A nanobody against a four-helix bundle protein from the Bacillus cereus group

The starting design is a nanobody set against the helices of a four-helix bundle protein from the Bacillus cereus group, whose sequence here may be one domain of a larger protein. All structures are modelled, and every outcome is a computed score for the interface, untested by experiment.

The target: MIDVKDPVFISYCESLIDKTYKILPLYEEKNVGLASNIESLVIEVFGLHRVIDKLRLSAEYVTLVSTLKALEIYIKEDVISHREIKREVFKCIGLIKKIREVAMQSGE

The starting nanobody: DVQLQASGGGSVQAGGSLRLSCVASQNILFLWVGGWYRQVPGSQRERVALIVPDRIKYAGSVEGRFTISRDNAKNSIYLQMNNLKPEDSAVYYCRAWDIRSYWGQGTQVTVSS

Residues are numbered sequentially along each chain, without an antibody numbering scheme. The binder's CDR1 and CDR3 loops lie over target Phe46, Lys69 and Ile73. CDR2 reaches Ser66, Tyr74 and a charged patch of Glu84, Arg87, Glu88 and Lys91. Target Glu77 is held by the binder's Tyr37, Arg47 and Arg95. Each step changes the working design, meaning the best so far, and is compared with it.

The first step makes L31V and R55K. Binder Leu31 has no lasting contact with the target, while Arg55 forms salt bridges with target Glu84 and Glu88, near the similarly charged Arg87. Predicted binding is essentially unchanged, and the working design stays. Val31 meets target Val65, and Lys55 keeps only the Glu88 bridge. The gain and loss may cancel, or neither may matter much.

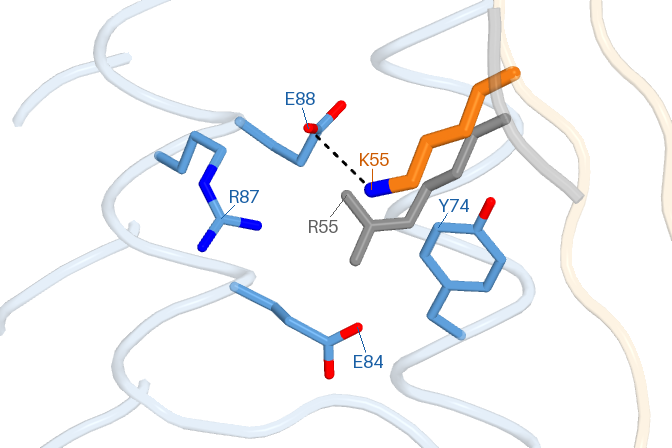
R55K beside target Glu84, Arg87 and Glu88, with the old side chain gray, the new one orange and target residues blue. Here and below, any dashes link polar atoms that lie close in one sampled model; a bond that most other predictions lack is treated as absent in the text.

Next come P53S and R55H. Binder Pro53 rests against target Ser66, and Arg55 has its glutamate bridges. The pair scores below the working design and is dropped. Ser53 leaves the interface, while His55 touches target Tyr74 and hydrogen bonds to Glu88. Losing proline's contact and rigidity could be the cost, but the changes cannot be separated.

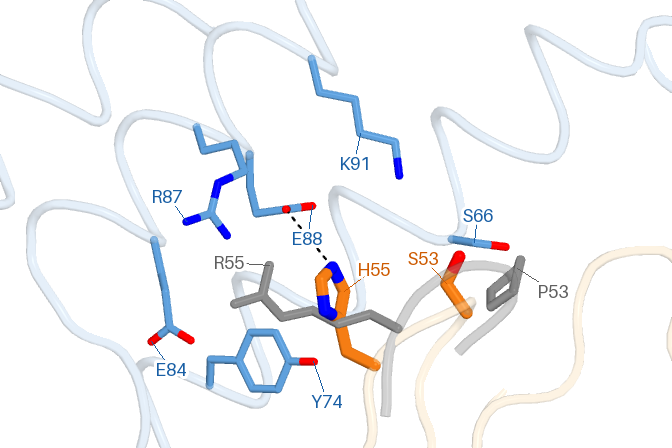
R55H and P53S with target Ser66, Tyr74, Glu84 and Glu88.

D54E lengthens the binder aspartate that pairs with target Lys91. This variant is predicted to bind worse and is set aside. The salt bridge survives, so the contacts do not explain the drop.

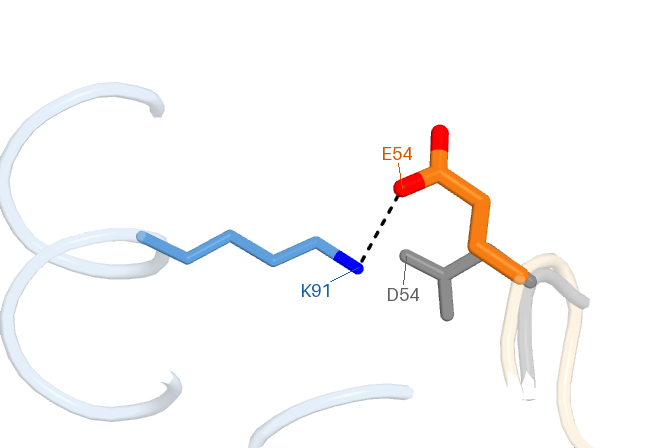
D54E with target Lys91.

K57Y replaces a binder lysine that lies against target Tyr74, hydrogen bonds to the Val79 backbone and forms a salt bridge with Glu84. Predicted binding is reduced, so lysine stays. Tyr57 still reaches all these partners, but offers Glu84 only a neutral hydrogen bond, suggesting that the positive charge matters.

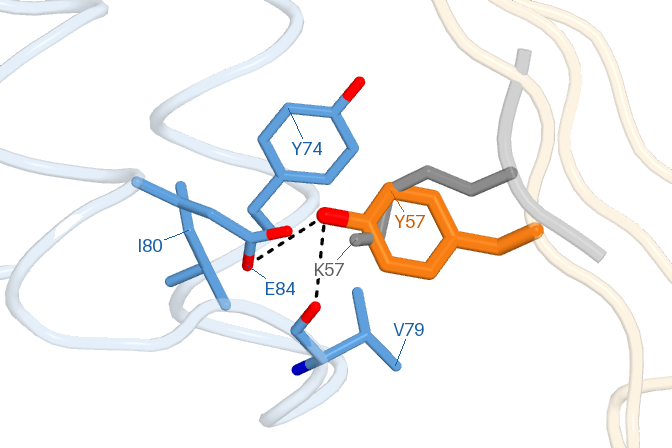
K57Y with target Tyr74, Val79 and Glu84.

The following step combines L50V and K57D, at binder residues that both contact target Tyr74. The result is inferior by the score and is discarded. Val50 only grazes the ring. Asp57 hydrogen bonds to Tyr74 but loses Val79 and Glu84, and binder Arg95 loses its bridge to Glu77. An acid probably suits this acidic neighbourhood poorly, though the shorter Val50 may share the cost.

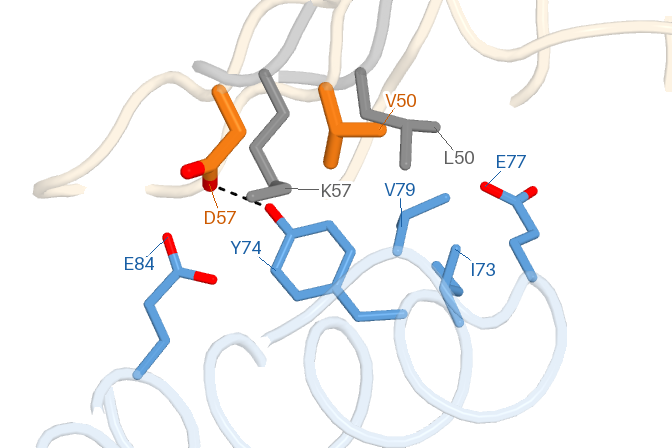
K57D and L50V with target Tyr74, Glu77, Val79 and Glu84.

V33Y enlarges a CDR1 valine that touches target Lys69. It is predicted to impair binding and is not kept. Tyr33 hydrogen bonds to Ser66 and reaches Lys69 and Ile73, but binder Phe30, Pro53 and Lys57 lose contact with target Arg56, Ser66 and Tyr74, respectively. The ring seems to win its contacts by displacing others.

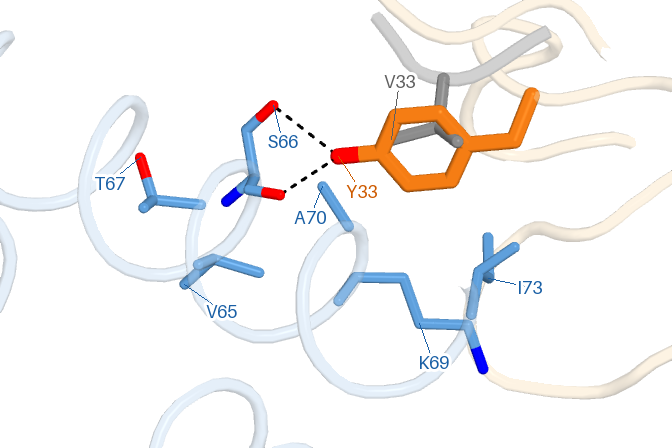
V33Y with target Ser66, Lys69 and Ile73.

V33M is then paired with I99F. Binder Val33 meets target Lys69, while Ile99 sits against Phe46 and hydrogen bonds to Lys69 through its backbone. This design scores below the working design, which stands. Met33 spreads across Ser66, Lys69 and Ile73. Phe99 adds target Ile43 but loses the backbone bond, and binder Pro53 again leaves Ser66. Either larger side chain could be disturbing the fit.

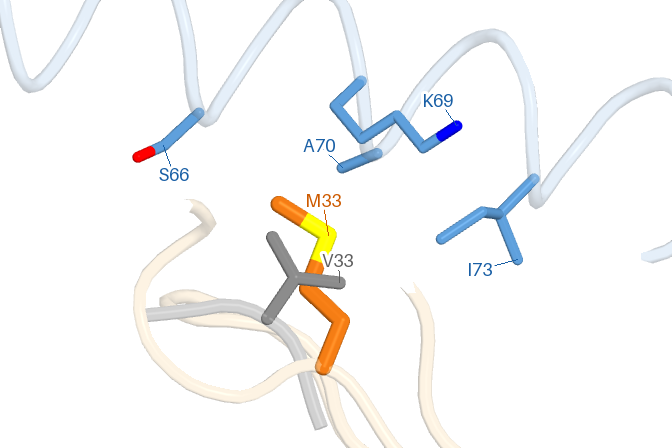
V33M with target Ser66, Lys69, Ala70 and Ile73.

F30Y and V33I follow. Binder Phe30 touches target Phe46, Arg56 and Tyr61, and Val33 touches Lys69. Predicted binding is about the same, and neither change is adopted. Tyr30 comes away from the target, while Ile33 contacts Ser66, Lys69, Ala70 and Ile73. A compact branched residue at 33 may be making up for the loss at 30, or Phe30 may contribute little.

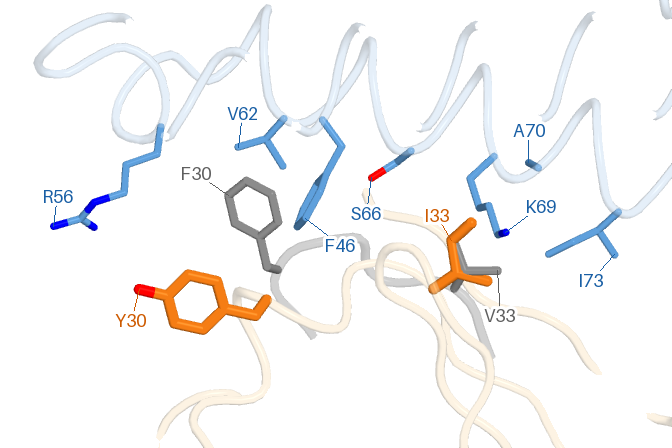
F30Y and V33I with target Phe46, Arg56, Ser66, Lys69, Ala70 and Ile73.

In CDR3, W97Y comes with D98Q. Binder Trp97 covers target Lys69 and Ile73, and Asp98 only brushes Lys69. The variant is predicted to bind worse and is left behind. Tyr97 keeps the same partners, and Gln98 stays marginal. The smaller ring, or the removal of a negative charge near Lys69, might be responsible.

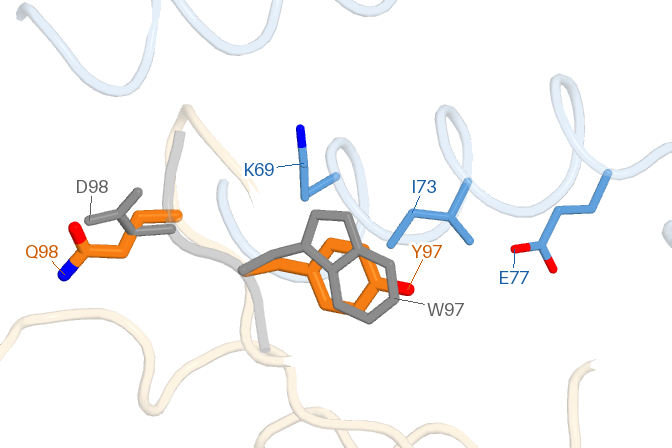
W97Y and D98Q with target Lys69 and Ile73.

W97Q alone swaps that tryptophan over target Lys69 and Ile73 for a smaller polar residue. Predicted binding is reduced, and tryptophan remains. Gln97 scarcely reaches either partner. A broad ring probably suits this spot because it can cover both the isoleucine and the hydrocarbon stretch of the lysine.

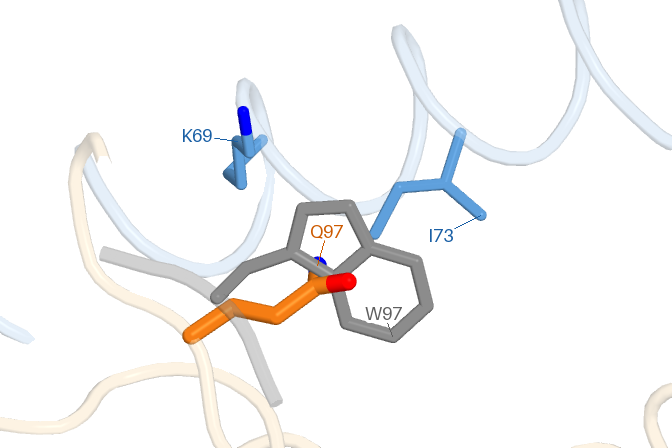
W97Q with target Lys69 and Ile73.

R55G removes the binder side chain that bridges target Glu84 and Glu88 beside Arg87. It scores level with the working design, which keeps its arginine. Gly55 makes no persistent contact, so those bridges appear dispensable, perhaps because repulsion from Arg87 offsets them. This also casts more suspicion on P53S in the earlier pair, although histidine could carry its own penalty.

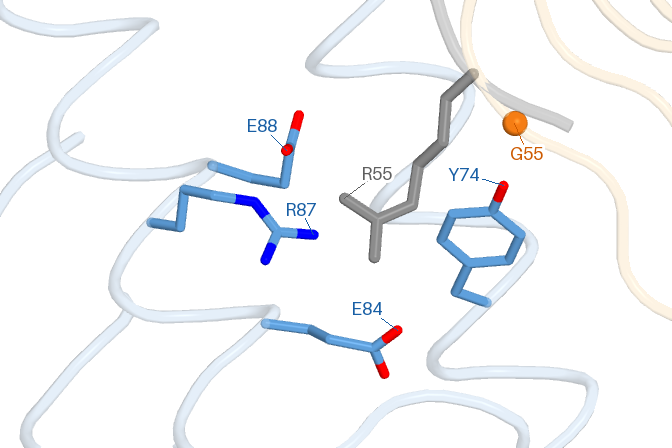
R55G with target Glu84, Arg87 and Glu88.

The next step makes W32L and I99L. Binder Trp32 only skims target Ser66, while Ile99 has its Phe46 contact and backbone bond to Lys69. The pair is predicted to bind better and becomes the working design. Leu32 settles against Phe46, Val65, Ser66 and Lys69, with a backbone hydrogen bond to Ser66. Leu99 retains the old interactions and adds Ile43, and binder Val33 gains Ala70 and Ile73. The leucines likely fit this largely nonpolar surface more closely, but neither can be credited alone.

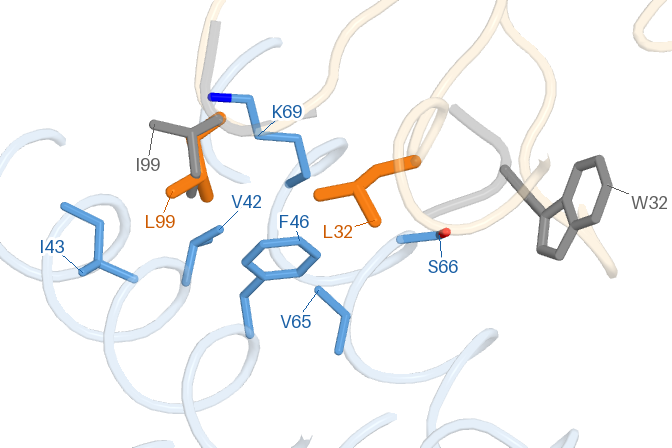
W32L and I99L with target Ile43, Phe46, Val65, Ser66 and Lys69, the old binder laid onto the new pose.

G34M gives a side chain to a binder glycine that makes no regular contact with the target. Predicted binding is improved, and the change is carried forward with both leucines. Met34 does not engage the target either, so contacts do not account for the gain. It might support CDR1 from within the nanobody.

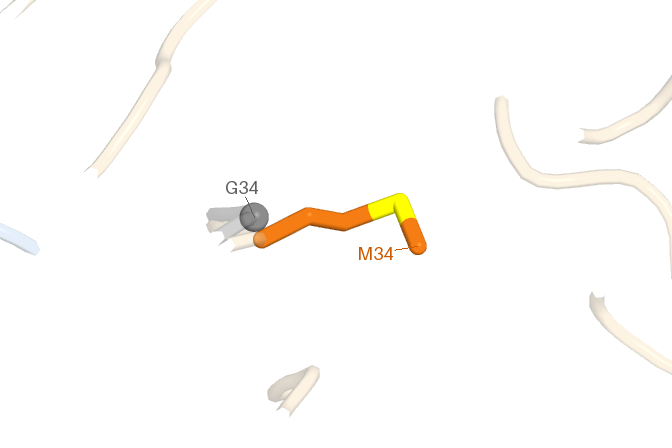
G34M, with no target residue close enough to be drawn.

L99Y replaces the binder leucine that touches target Ile43 and Phe46 and bonds to Lys69 through its backbone. The variant is inferior by the score, so leucine is retained. Tyr99 keeps Phe46 and the backbone bond but loses Ile43. Together with the earlier design carrying Phe99, this hints that an aromatic ring fits here less well than a branched aliphatic chain.

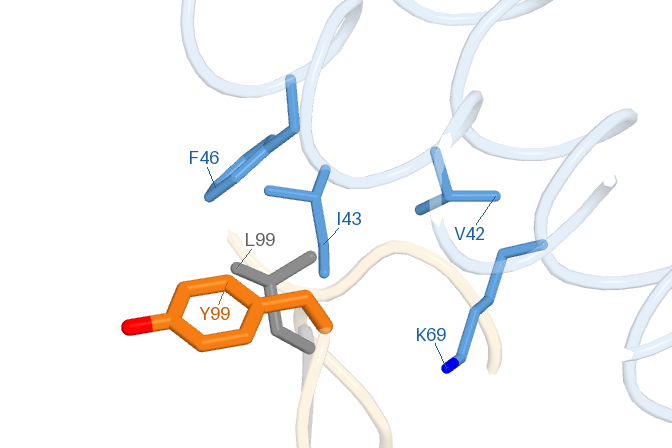
L99Y with target Ile43, Phe46 and Lys69.

V52L extends a CDR2 valine that now rests against target Ser66. Predicted binding holds about steady, and valine stays. Leu52 adds target Ala70, while other contacts shift in both directions, apparently to no net benefit.

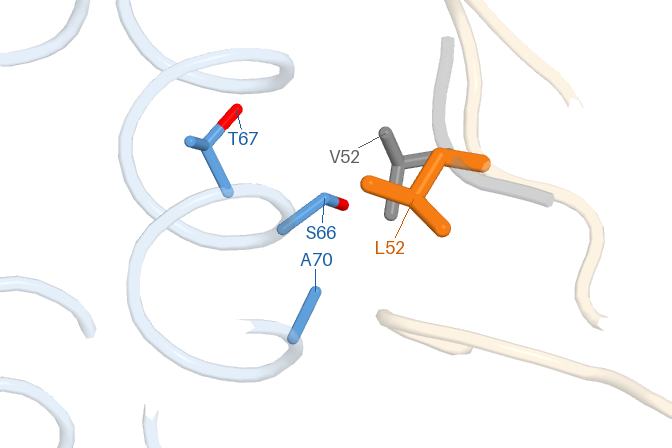
V52L with target Ser66 and Ala70.

R95E reverses the charge of the binder arginine paired with target Glu77. It is predicted to bind far worse and is rejected. Glu95 disengages, and binder Leu32 loses Phe46, Lys69 and its bond to Ser66. Repulsion from Glu77 probably replaces the salt bridge and unsettles the wider interface.

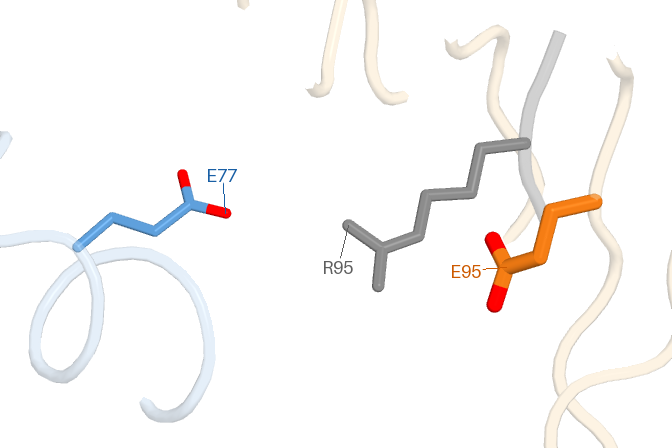
R95E with target Glu77.

The best design overall carries W32L, G34M and I99L. It scores far above the starting design, and its interface is predicted with confidence.

Its sequence: DVQLQASGGGSVQAGGSLRLSCVASQNILFLLVMGWYRQVPGSQRERVALIVPDRIKYAGSVEGRFTISRDNAKNSIYLQMNNLKPEDSAVYYCRAWDLRSYWGQGTQVTVSS

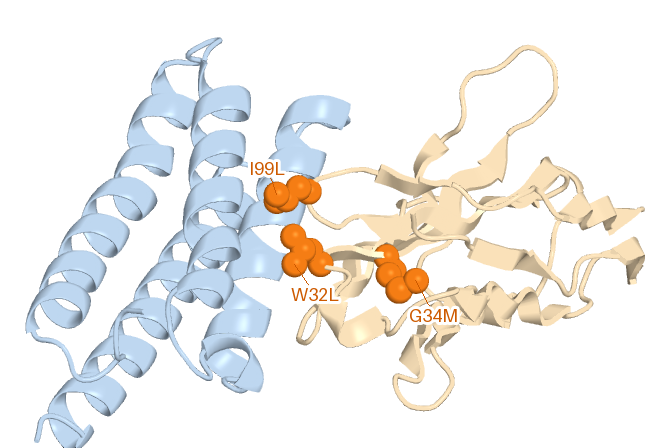
The whole final complex, with the target pale blue, the binder pale orange and side chains that differ from the start as orange spheres.

Against this target, the predictions favor positive binder residues facing Glu77 and Glu84: arginine at 95 and lysine at 57. Over target Ile43, Phe46, Val65, Lys69 and Ile73, they favor close nonpolar packing, with the leucine pair at binder positions 32 and 99, a compact branched residue at 33 and tryptophan at 97. Methionine is preferred to glycine at 34, although it lies away from the target. Aspartate at 54 is favored over glutamate opposite target Lys91, and binder Leu50 and Pro53 are worth keeping on weaker evidence, while 52 and 55 allow some variation. The predictions argue against tyrosine at 33, 57 or 99, a smaller polar residue at 97 and, above all, a negative charge at 95.